The starting design is a 73-residue minibinder that rests against Endonuclease 4 from Clostridium through an acidic loop, neighbouring strands and a short helix. All structures and outcomes here are computed, and none has been checked by experiment.

Target sequence: MRIGIRGHDIGNYRLDQIGQIMNDKKLKSVQFVAKKIISEFEVTKGSMTPGMAQYINETFQKYGINISILGCYINLANPDDKELNELLDTFKEHIRFAKYLGCNIVGTETGALNREYIYTEKNNTEEAFQRSLNSIKVLVEEAEKFGVSVGIEGVTKHVMNTPERLKRALDSVKSNNLQVIFDPINFIDESNYEGQDEIIKKAFELFGEKIAIIHAKDFVYKDGKVQQVSIGKGQFNYPLLLSLVKKRKPYIDIILEDTVPEDLDSSIKYIEEVYKNLL

Starting design: GIDLSAYELIELYKYDSDYDDRDIEVWKDKDGNYVVRVIADDGDFFDLFIPASEPFNSDDYLYKQLGSNFYLL

Backbone model:
Amino acid sequence: MRIGIRGHDIGNYRLDQIGQIMNDKKLKSVQFVAKKIISEFEVTKGSMTPGMAQYINETFQKYGINISILGCYINLANPDDKELNELLDTFKEHIRFAKYLGCNIVGTETGALNREYIYTEKNNTEEAFQRSLNSIKVLVEEAEKFGVSVGIEGVTKHVMNTPERLKRALDSVKSNNLQVIFDPINFIDESNYEGQDEIIKKAFELFGEKIAIIHAKDFVYKDGKVQQVSIGKGQFNYPLLLSLVKKRKPYIDIILEDTVPEDLDSSIKYIEEVYKNLL
Amino acid sequence: GIDLSAYELIELYKYDSDYDDRDIEVWKDKDGNYVVRVIADDGDFFDLFIPASEPFNSDDYLYKQLGSNFYLL
Repeated sequence: MRIGIRGHDIGNYRLDQIGQIMNDKKLKSVQFVAKKIISEFEVTKGSMTPGMAQYINETFQKYGINISILGCYINLANPDDKELNELLDTFKEHIRFAKYLGCNIVGTETGALNREYIYTEKNNTEEAFQRSLNSIKVLVEEAEKFGVSVGIEGVTKHVMNTPERLKRALDSVKSNNLQVIFDPINFIDESNYEGQDEIIKKAFELFGEKIAIIHAKDFVYKDGKVQQVSIGKGQFNYPLLLSLVKKRKPYIDIILEDTVPEDLDSSIKYIEEVYKNLL
Repeated sequence: GIDLSAYELIELYKYDSDYDDRDIEVWKDKDGNYVVRVIADDGDFFDLFIPASEPFNSDDYLYKQLGSNFYLL
């Protein structure tokens, strides 16, 4: 396994400082969300040029850091056609930018059937499924032109809210340029957290061959809520997840998310110790 | 947006995610109605109205709408 981090979780630093901090922690993989990680200038539509990509690559190459995923998290099910088309154009800019970066994956979640991008029970409808699916097809078609993959992430509060719905989307598109970013905790909520092992196993059964990246965080169930915590401080079954990784995807990138800076060393150590102690 | 002149700001939250950052304001009027104003980075916003006839707890409501990535300020 290759341990990485979401770059903006390190802190509000210049890119060179982020690279230095990652190098000091021996992290070699970064998830890059341009508007979140870049503090030196404002990232706007059309600012993502080949020259900008070269600057980013020169900065991280000093530390041997690879960009494993370019994040472009947009509402793929936005019911306003004009807004949705603008969001898809932004994603297509990120697909081109991924090529300039030499990054193979542009990542997104699957949307919600409202403009606000908040939870709605309407996400469970066939209308929501088809709208998100159509957006995914448009993005995958563009990604195919550039030799880049679209990575989709399932989330209980979004359209592709179960492993089975995500599998259905994958089967409906049928492209090698559609891959999965698997965050197992994003399939967990207050109604199903006791069944986390079954969720993990089901995901690997249904779409394990398409899992290209793992997002890693931890959780506790407290006060009726699934609350995210730093890795090693919660109840997520890392031995189960990492046993499947060791068996089926030994060199996959595991990207730490929502890890506060003061817990980063202990979170890395926890994952390494669990993996080392697998049979 | 809803006219907030009869409302009092009672809580501020930050929502932090890969797809956007949002400032969240919770407002209450004298009749027990709530407005949750969700403000994007560009200053654009939307309002969610919760009438006094419905039970309201800010943490429970935001958890339901957004999940766990919000923080009281």

In the binder's loop, Asp18 and Asp21 form salt bridges with target Arg6 and Lys36, respectively. Its strand residues Phe46 and Leu48 lie against target Glu116 and Ile118. From its helix, Asp60 pairs with target Lys225, Tyr63 reaches Glu190, Lys225 and Val226, and Gln65 meets Ile118 and Tyr119. Each step mutates the parent, meaning the best design so far.

## Step 1: D18W

What does D18W do in the binder's acidic loop? It is expected to hurt, so Asp18 stays. Tryptophan spreads over target Arg6, Gln31, Tyr73, His215 and Glu257, but gives up the salt bridge to Arg6, and binder Tyr19 loses its backbone hydrogen bond to target Lys35. The added surface apparently cannot repay these polar losses.

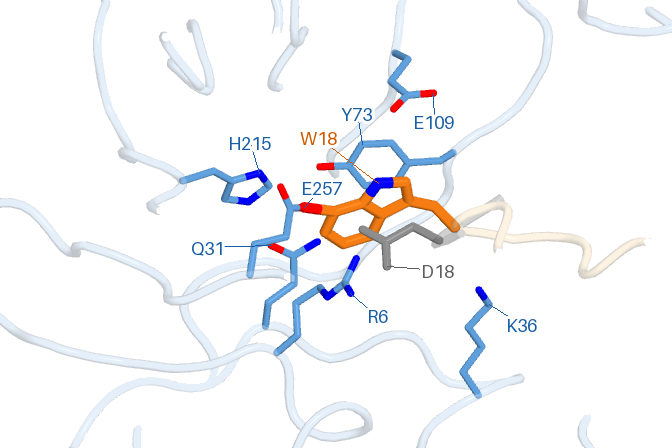
D18W near target Arg6, Tyr73 and Glu257, with the old side chain gray, the new one orange and target residues blue. In every panel, a dashed line is a polar contact in that particular model; only those that persist from model to model count as bonds in the text.

## Step 2: D16E and Y19A

How do the loop mutations D16E and Y19A fare together? They give a better predicted binder, which becomes the parent. Position 16 has no lasting target contact in either form. Ala19 still touches target Tyr73, adds Tyr117, and moves its backbone hydrogen bond from Lys35 to Lys36. Elsewhere, binder Asn69 gains a hydrogen bond to target Asp258, while Gln65 slips off target Ile118. A smaller residue may let the loop settle, though neither mutation is tested alone.

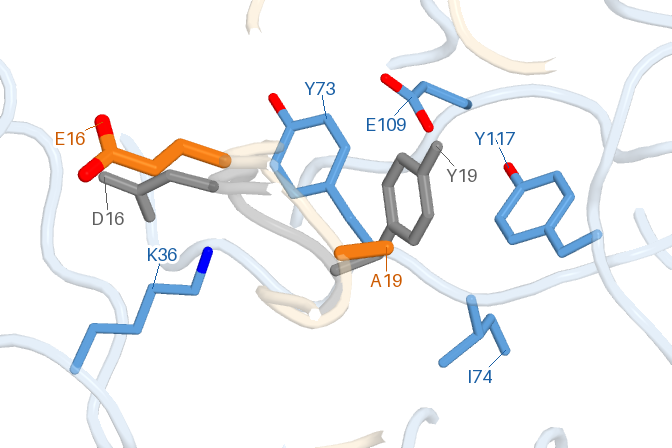
Y19A and D16E, with target Lys36, Tyr73 and Tyr117.

## Step 3: A6D

Does A6D, in a loop near the binder's N-terminus, matter? The modelled interaction is essentially unchanged, and Ala6 is retained. Neither residue holds a contact with the target, so the new charge presumably has nothing to act on.

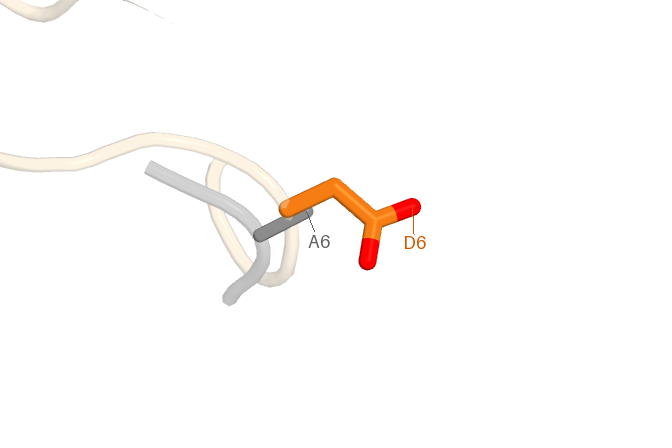
A6D, with no target residue near enough to draw.

## Step 4: F46L and Y63K

What follows from combining F46L in a strand with Y63K in the helix? The result is a far poorer predicted binder and is dropped. In the parent, Phe46 lies against target Glu116 and Ile118, while Tyr63 rests on target Glu190 and Lys225 and hydrogen-bonds to Glu190 and the Val226 backbone. The variant cannot be placed reliably on the target, so its contacts are unknown. Losing two aromatic rings is a plausible cause, but their shares cannot be separated.

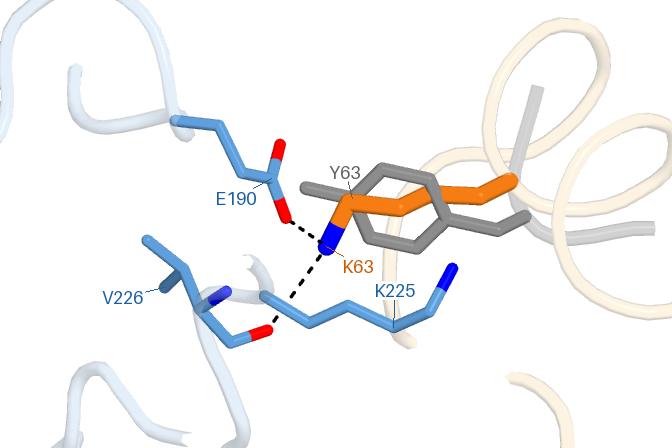
Y63K, with target Glu190, Lys225 and Val226.

## Step 5: L66F

What is the effect of L66F in the helix? Predicted binding stays about level, and the parent keeps Leu66. Leucine only grazes target Ile118 and Lys157, whereas phenylalanine settles against Ile118. Binder Ala19, however, loses its backbone hydrogen bond to target Lys36, so gain and loss may cancel.

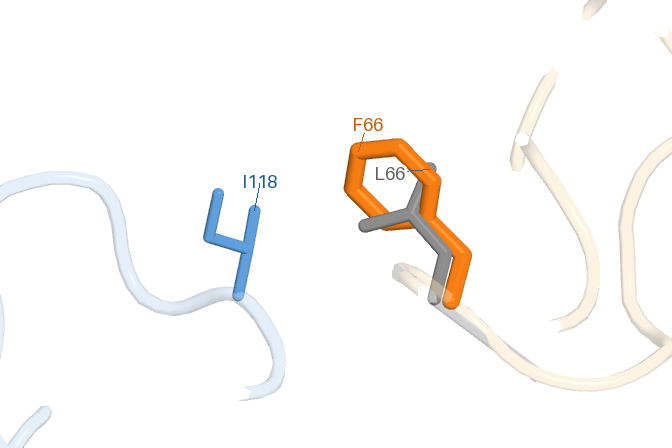
L66F beside target Ile118.

## Step 6: D18Y

How does the loop respond to D18Y? The modelled interaction gets much weaker, and the mutation is discarded. Asp18 sits near the like charges of target Glu109, Glu153 and Glu257; tyrosine removes that repulsion and hydrogen-bonds to His215 and Glu257. Yet the Arg6 salt bridge disappears, and binder Ala19 loses its hold on target Lys36 and Tyr117. As with tryptophan, a bulky ring seems to cost a valuable charge pair and disturb its neighbour.

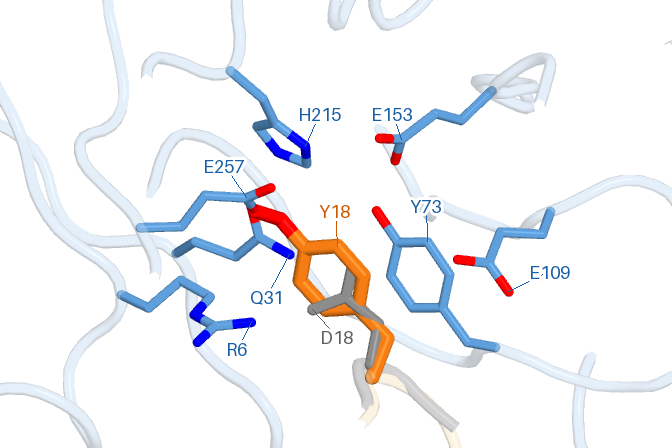
D18Y among target Arg6, Tyr73, His215 and Glu257.

## Step 7: Q65I

What happens with Q65I in the helix? The modelled interaction gets stronger, and Ile65 is carried forward. Both residues make a backbone-to-backbone hydrogen bond with target Tyr119, but isoleucine also packs against Ile118, which the parent's glutamine does not. Matching one hydrophobic side chain with another probably explains the gain, even though binder Phe46 loses contact with that same target residue.

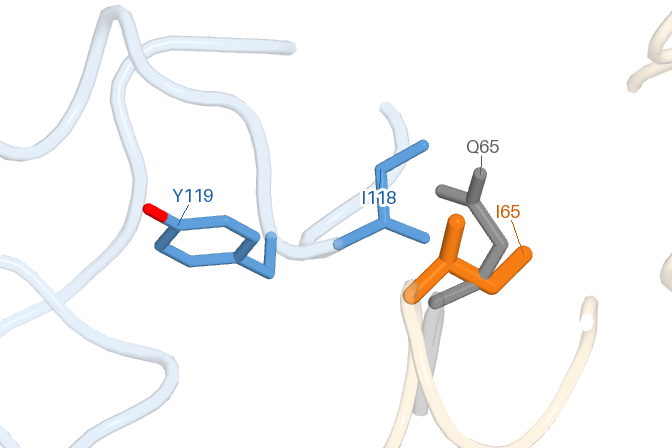
Q65I, with target Ile118 and Tyr119.

## Step 8: G67Q

What does G67Q bring to the loop after the helix? It makes a poorer predicted binder, so Gly67 remains. Glycine merely brushes target Lys157, while glutamine reaches Val155 and hydrogen-bonds to Asn186. Across the interface, though, binder Ala19 loses its hydrogen bond to target Lys36, and binder Asp20 loses a salt bridge to Lys35. Accommodating the side chain may shift the binder at the acidic loop's expense.

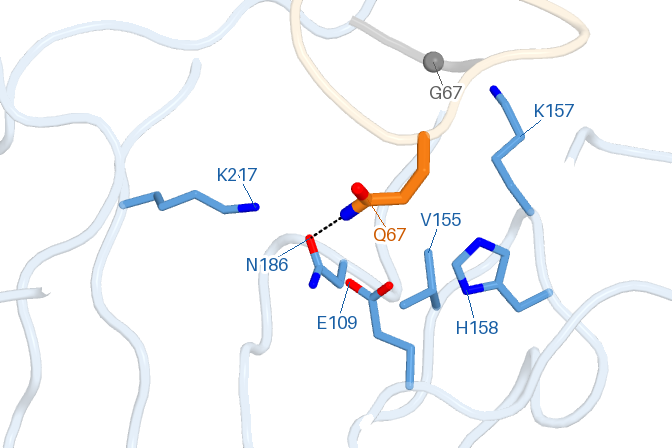
G67Q near target Val155, Lys157 and Asn186.

## Step 9: Y63N and N69S

How do Y63N in the helix and N69S in the following loop compare with the parent? The pair is expected to hurt and is set aside. Asn63 keeps the backbone hydrogen bond to target Lys157 but none of tyrosine's contacts with Glu190, Lys225 or Val226. Ser69 scarcely reaches target Gln228 and Asp258, both hydrogen-bond partners of Asn69. Among other shifts, binder Phe46 replaces Ile65 against target Ile118. Both new side chains look too short, although either could account for most of the loss.

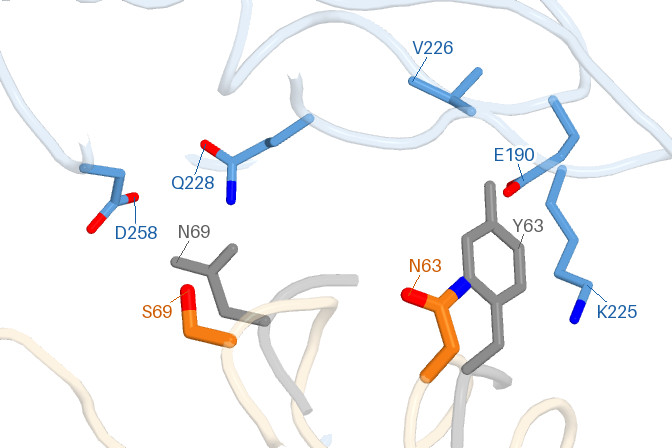
Y63N and N69S, with target Glu190, Lys225, Gln228 and Asp258.

## Step 10: L48E

Does the strand mutation L48E alter predicted binding? There is little difference, and Leu48 stays. Leucine touches target Ile118, whereas glutamate finds no stable partner. Binder Phe46 regains contact with Ile118, which may compensate.

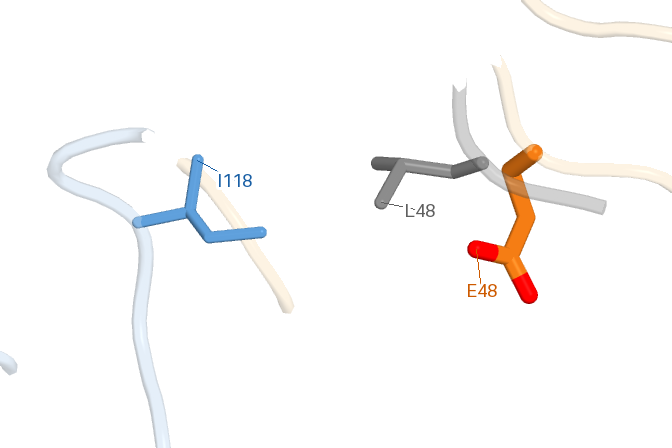
L48E beside target Ile118.

## Step 11: Y63Q and G67S

What comes of pairing Y63Q with G67S? The modelled interaction gets weaker, and neither is kept. Gln63 reproduces tyrosine's hydrogen bonds to target Lys157, Glu190 and Val226, but not its packing against Glu190 and Lys225. Ser67 only skims the target. Bonds around the helix rearrange, and binder Ala19 and Asp20 lose the same bonds as with G67Q. The missing ring, the loss of glycine, or both could be responsible.

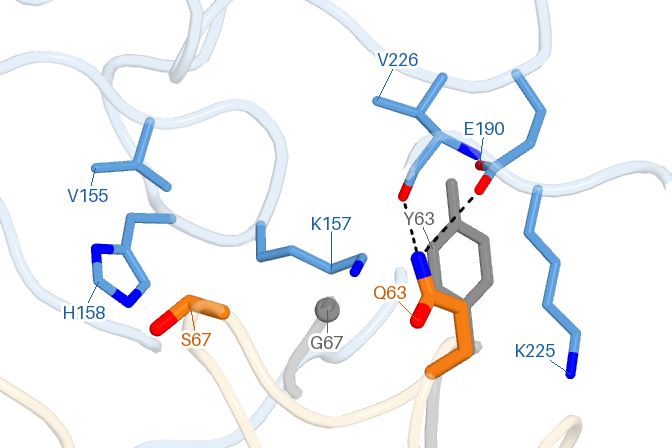
Y63Q and G67S, with target Lys157, Glu190, Lys225 and Val226.

## Step 12: V38L

What does V38L, in a binder strand, change? It is expected to help and joins the parent. Valine has no persistent target contact, and leucine only just reaches target Glu116 and Ile118, while binder Leu48 gains packing against Glu116. The longer side chain may support its neighbours, but such light contacts do not fully explain the gain.

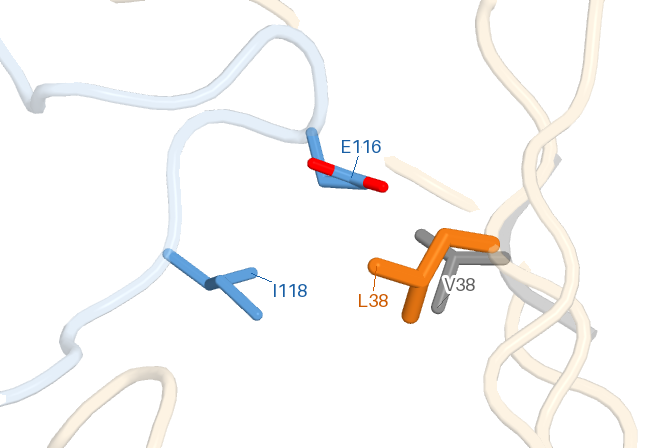
V38L near target Glu116 and Ile118.

## Step 13: I65E

How does the helix take I65E? This is a poorer predicted binder, so Ile65 stays. Glutamate preserves both the contact with target Ile118 and the backbone bond to Tyr119, though binder Leu48 leaves target Glu116. The difference is probably chemical: a carboxylate is costly to shield from water and makes a poor partner for a hydrocarbon side chain.

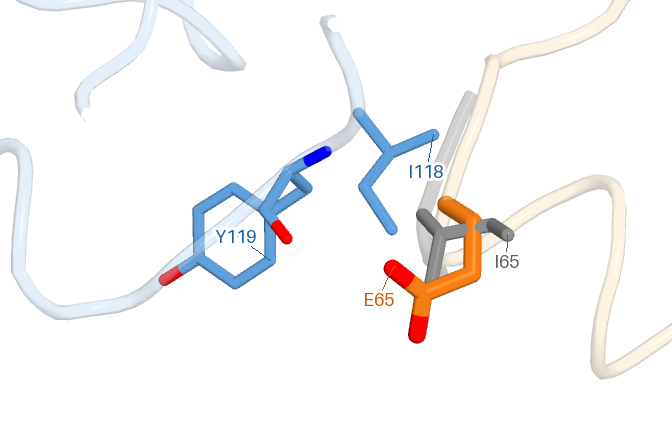
I65E, with target Ile118 and Tyr119.

## Step 14: D60F and I65E

And if D60F accompanies I65E in the helix? Together they are expected to hurt, leaving the parent unchanged. Phe60 gives up the salt bridge to target Lys225 for glancing contact with Asp223 and Lys225, and Glu65 again lies against target Ile118. New salt bridges from binder Asp59 to target Lys225 and binder Lys64 to target Glu190 apparently do not compensate. Since I65E is unfavorable alone, the effect of D60F is uncertain.

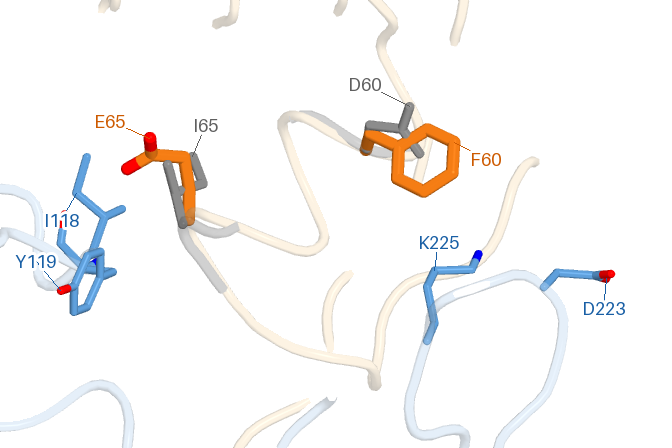
I65E and D60F, with target Ile118, Tyr119, Asp223 and Lys225.

## Step 15: D18Y and F46D

Where does D18Y in the loop lead when joined by F46D in a strand? The modelled interaction gets weaker, and both are left behind. Tyr18 hydrogen-bonds to target Gln31 and Glu257 but again sacrifices the Arg6 salt bridge, and binder Ala19 comes off target Tyr73. Phe46 rests on target Arg115 and Glu116; aspartate pairs with the former but brings like charge beside the latter. D18Y could explain the loss by itself, so the role of F46D is unresolved.

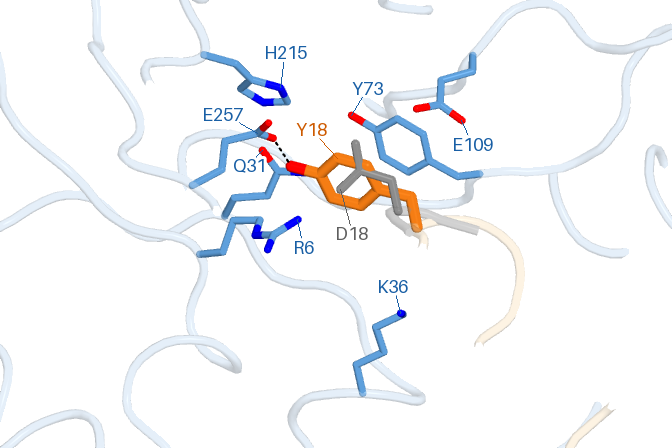
D18Y among target Arg6, Gln31, Tyr73 and Glu257.

## The final design

The best design carries D16E, Y19A, V38L and Q65I. It is a far better predicted binder than the start, and its interface is modelled with confidence.

Final sequence: GIDLSAYELIELYKYESDADDRDIEVWKDKDGNYVVRLIADDGDFFDLFIPASEPFNSDDYLYKILGSNFYLL

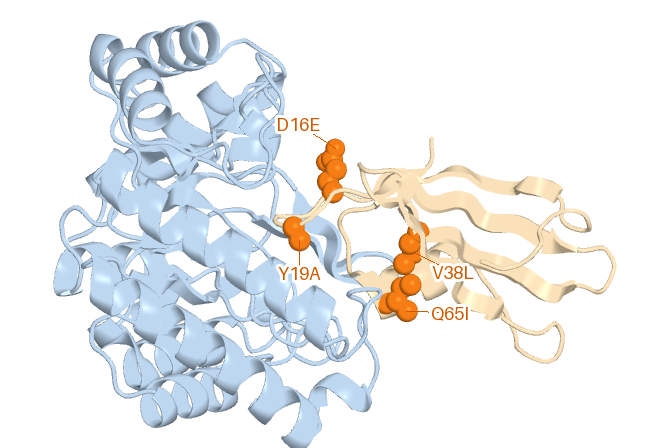
The final complex, with the target pale blue, the binder pale orange and side chains that differ from the start as orange spheres.

## What this target wants

The predictions favor compact, mostly acidic residues in the binder's loop: Asp18 for target Arg6, Asp20 for Lys35 and Asp21 for Lys36, with Ala19, introduced alongside Glu16, against Tyr73 and Tyr117. In the helix, they favor hydrophobic Ile65 on target Ile118 and appear to prefer Tyr63, which supplies both packing and hydrogen bonds, although it is never mutated alone. Binder Leu38, Phe46 and the more tolerant Leu48 face the target loop from Arg115 to Ile118, while binder Asp60 and Asn69 add polar links.

The predictions disfavor large aromatics at binder position 18, glutamate at 65 and, probably, replacing Gly67. Extra contacts at one position tend not to pay when they loosen the acidic loop's grip on target Arg6, Lys35 and Lys36.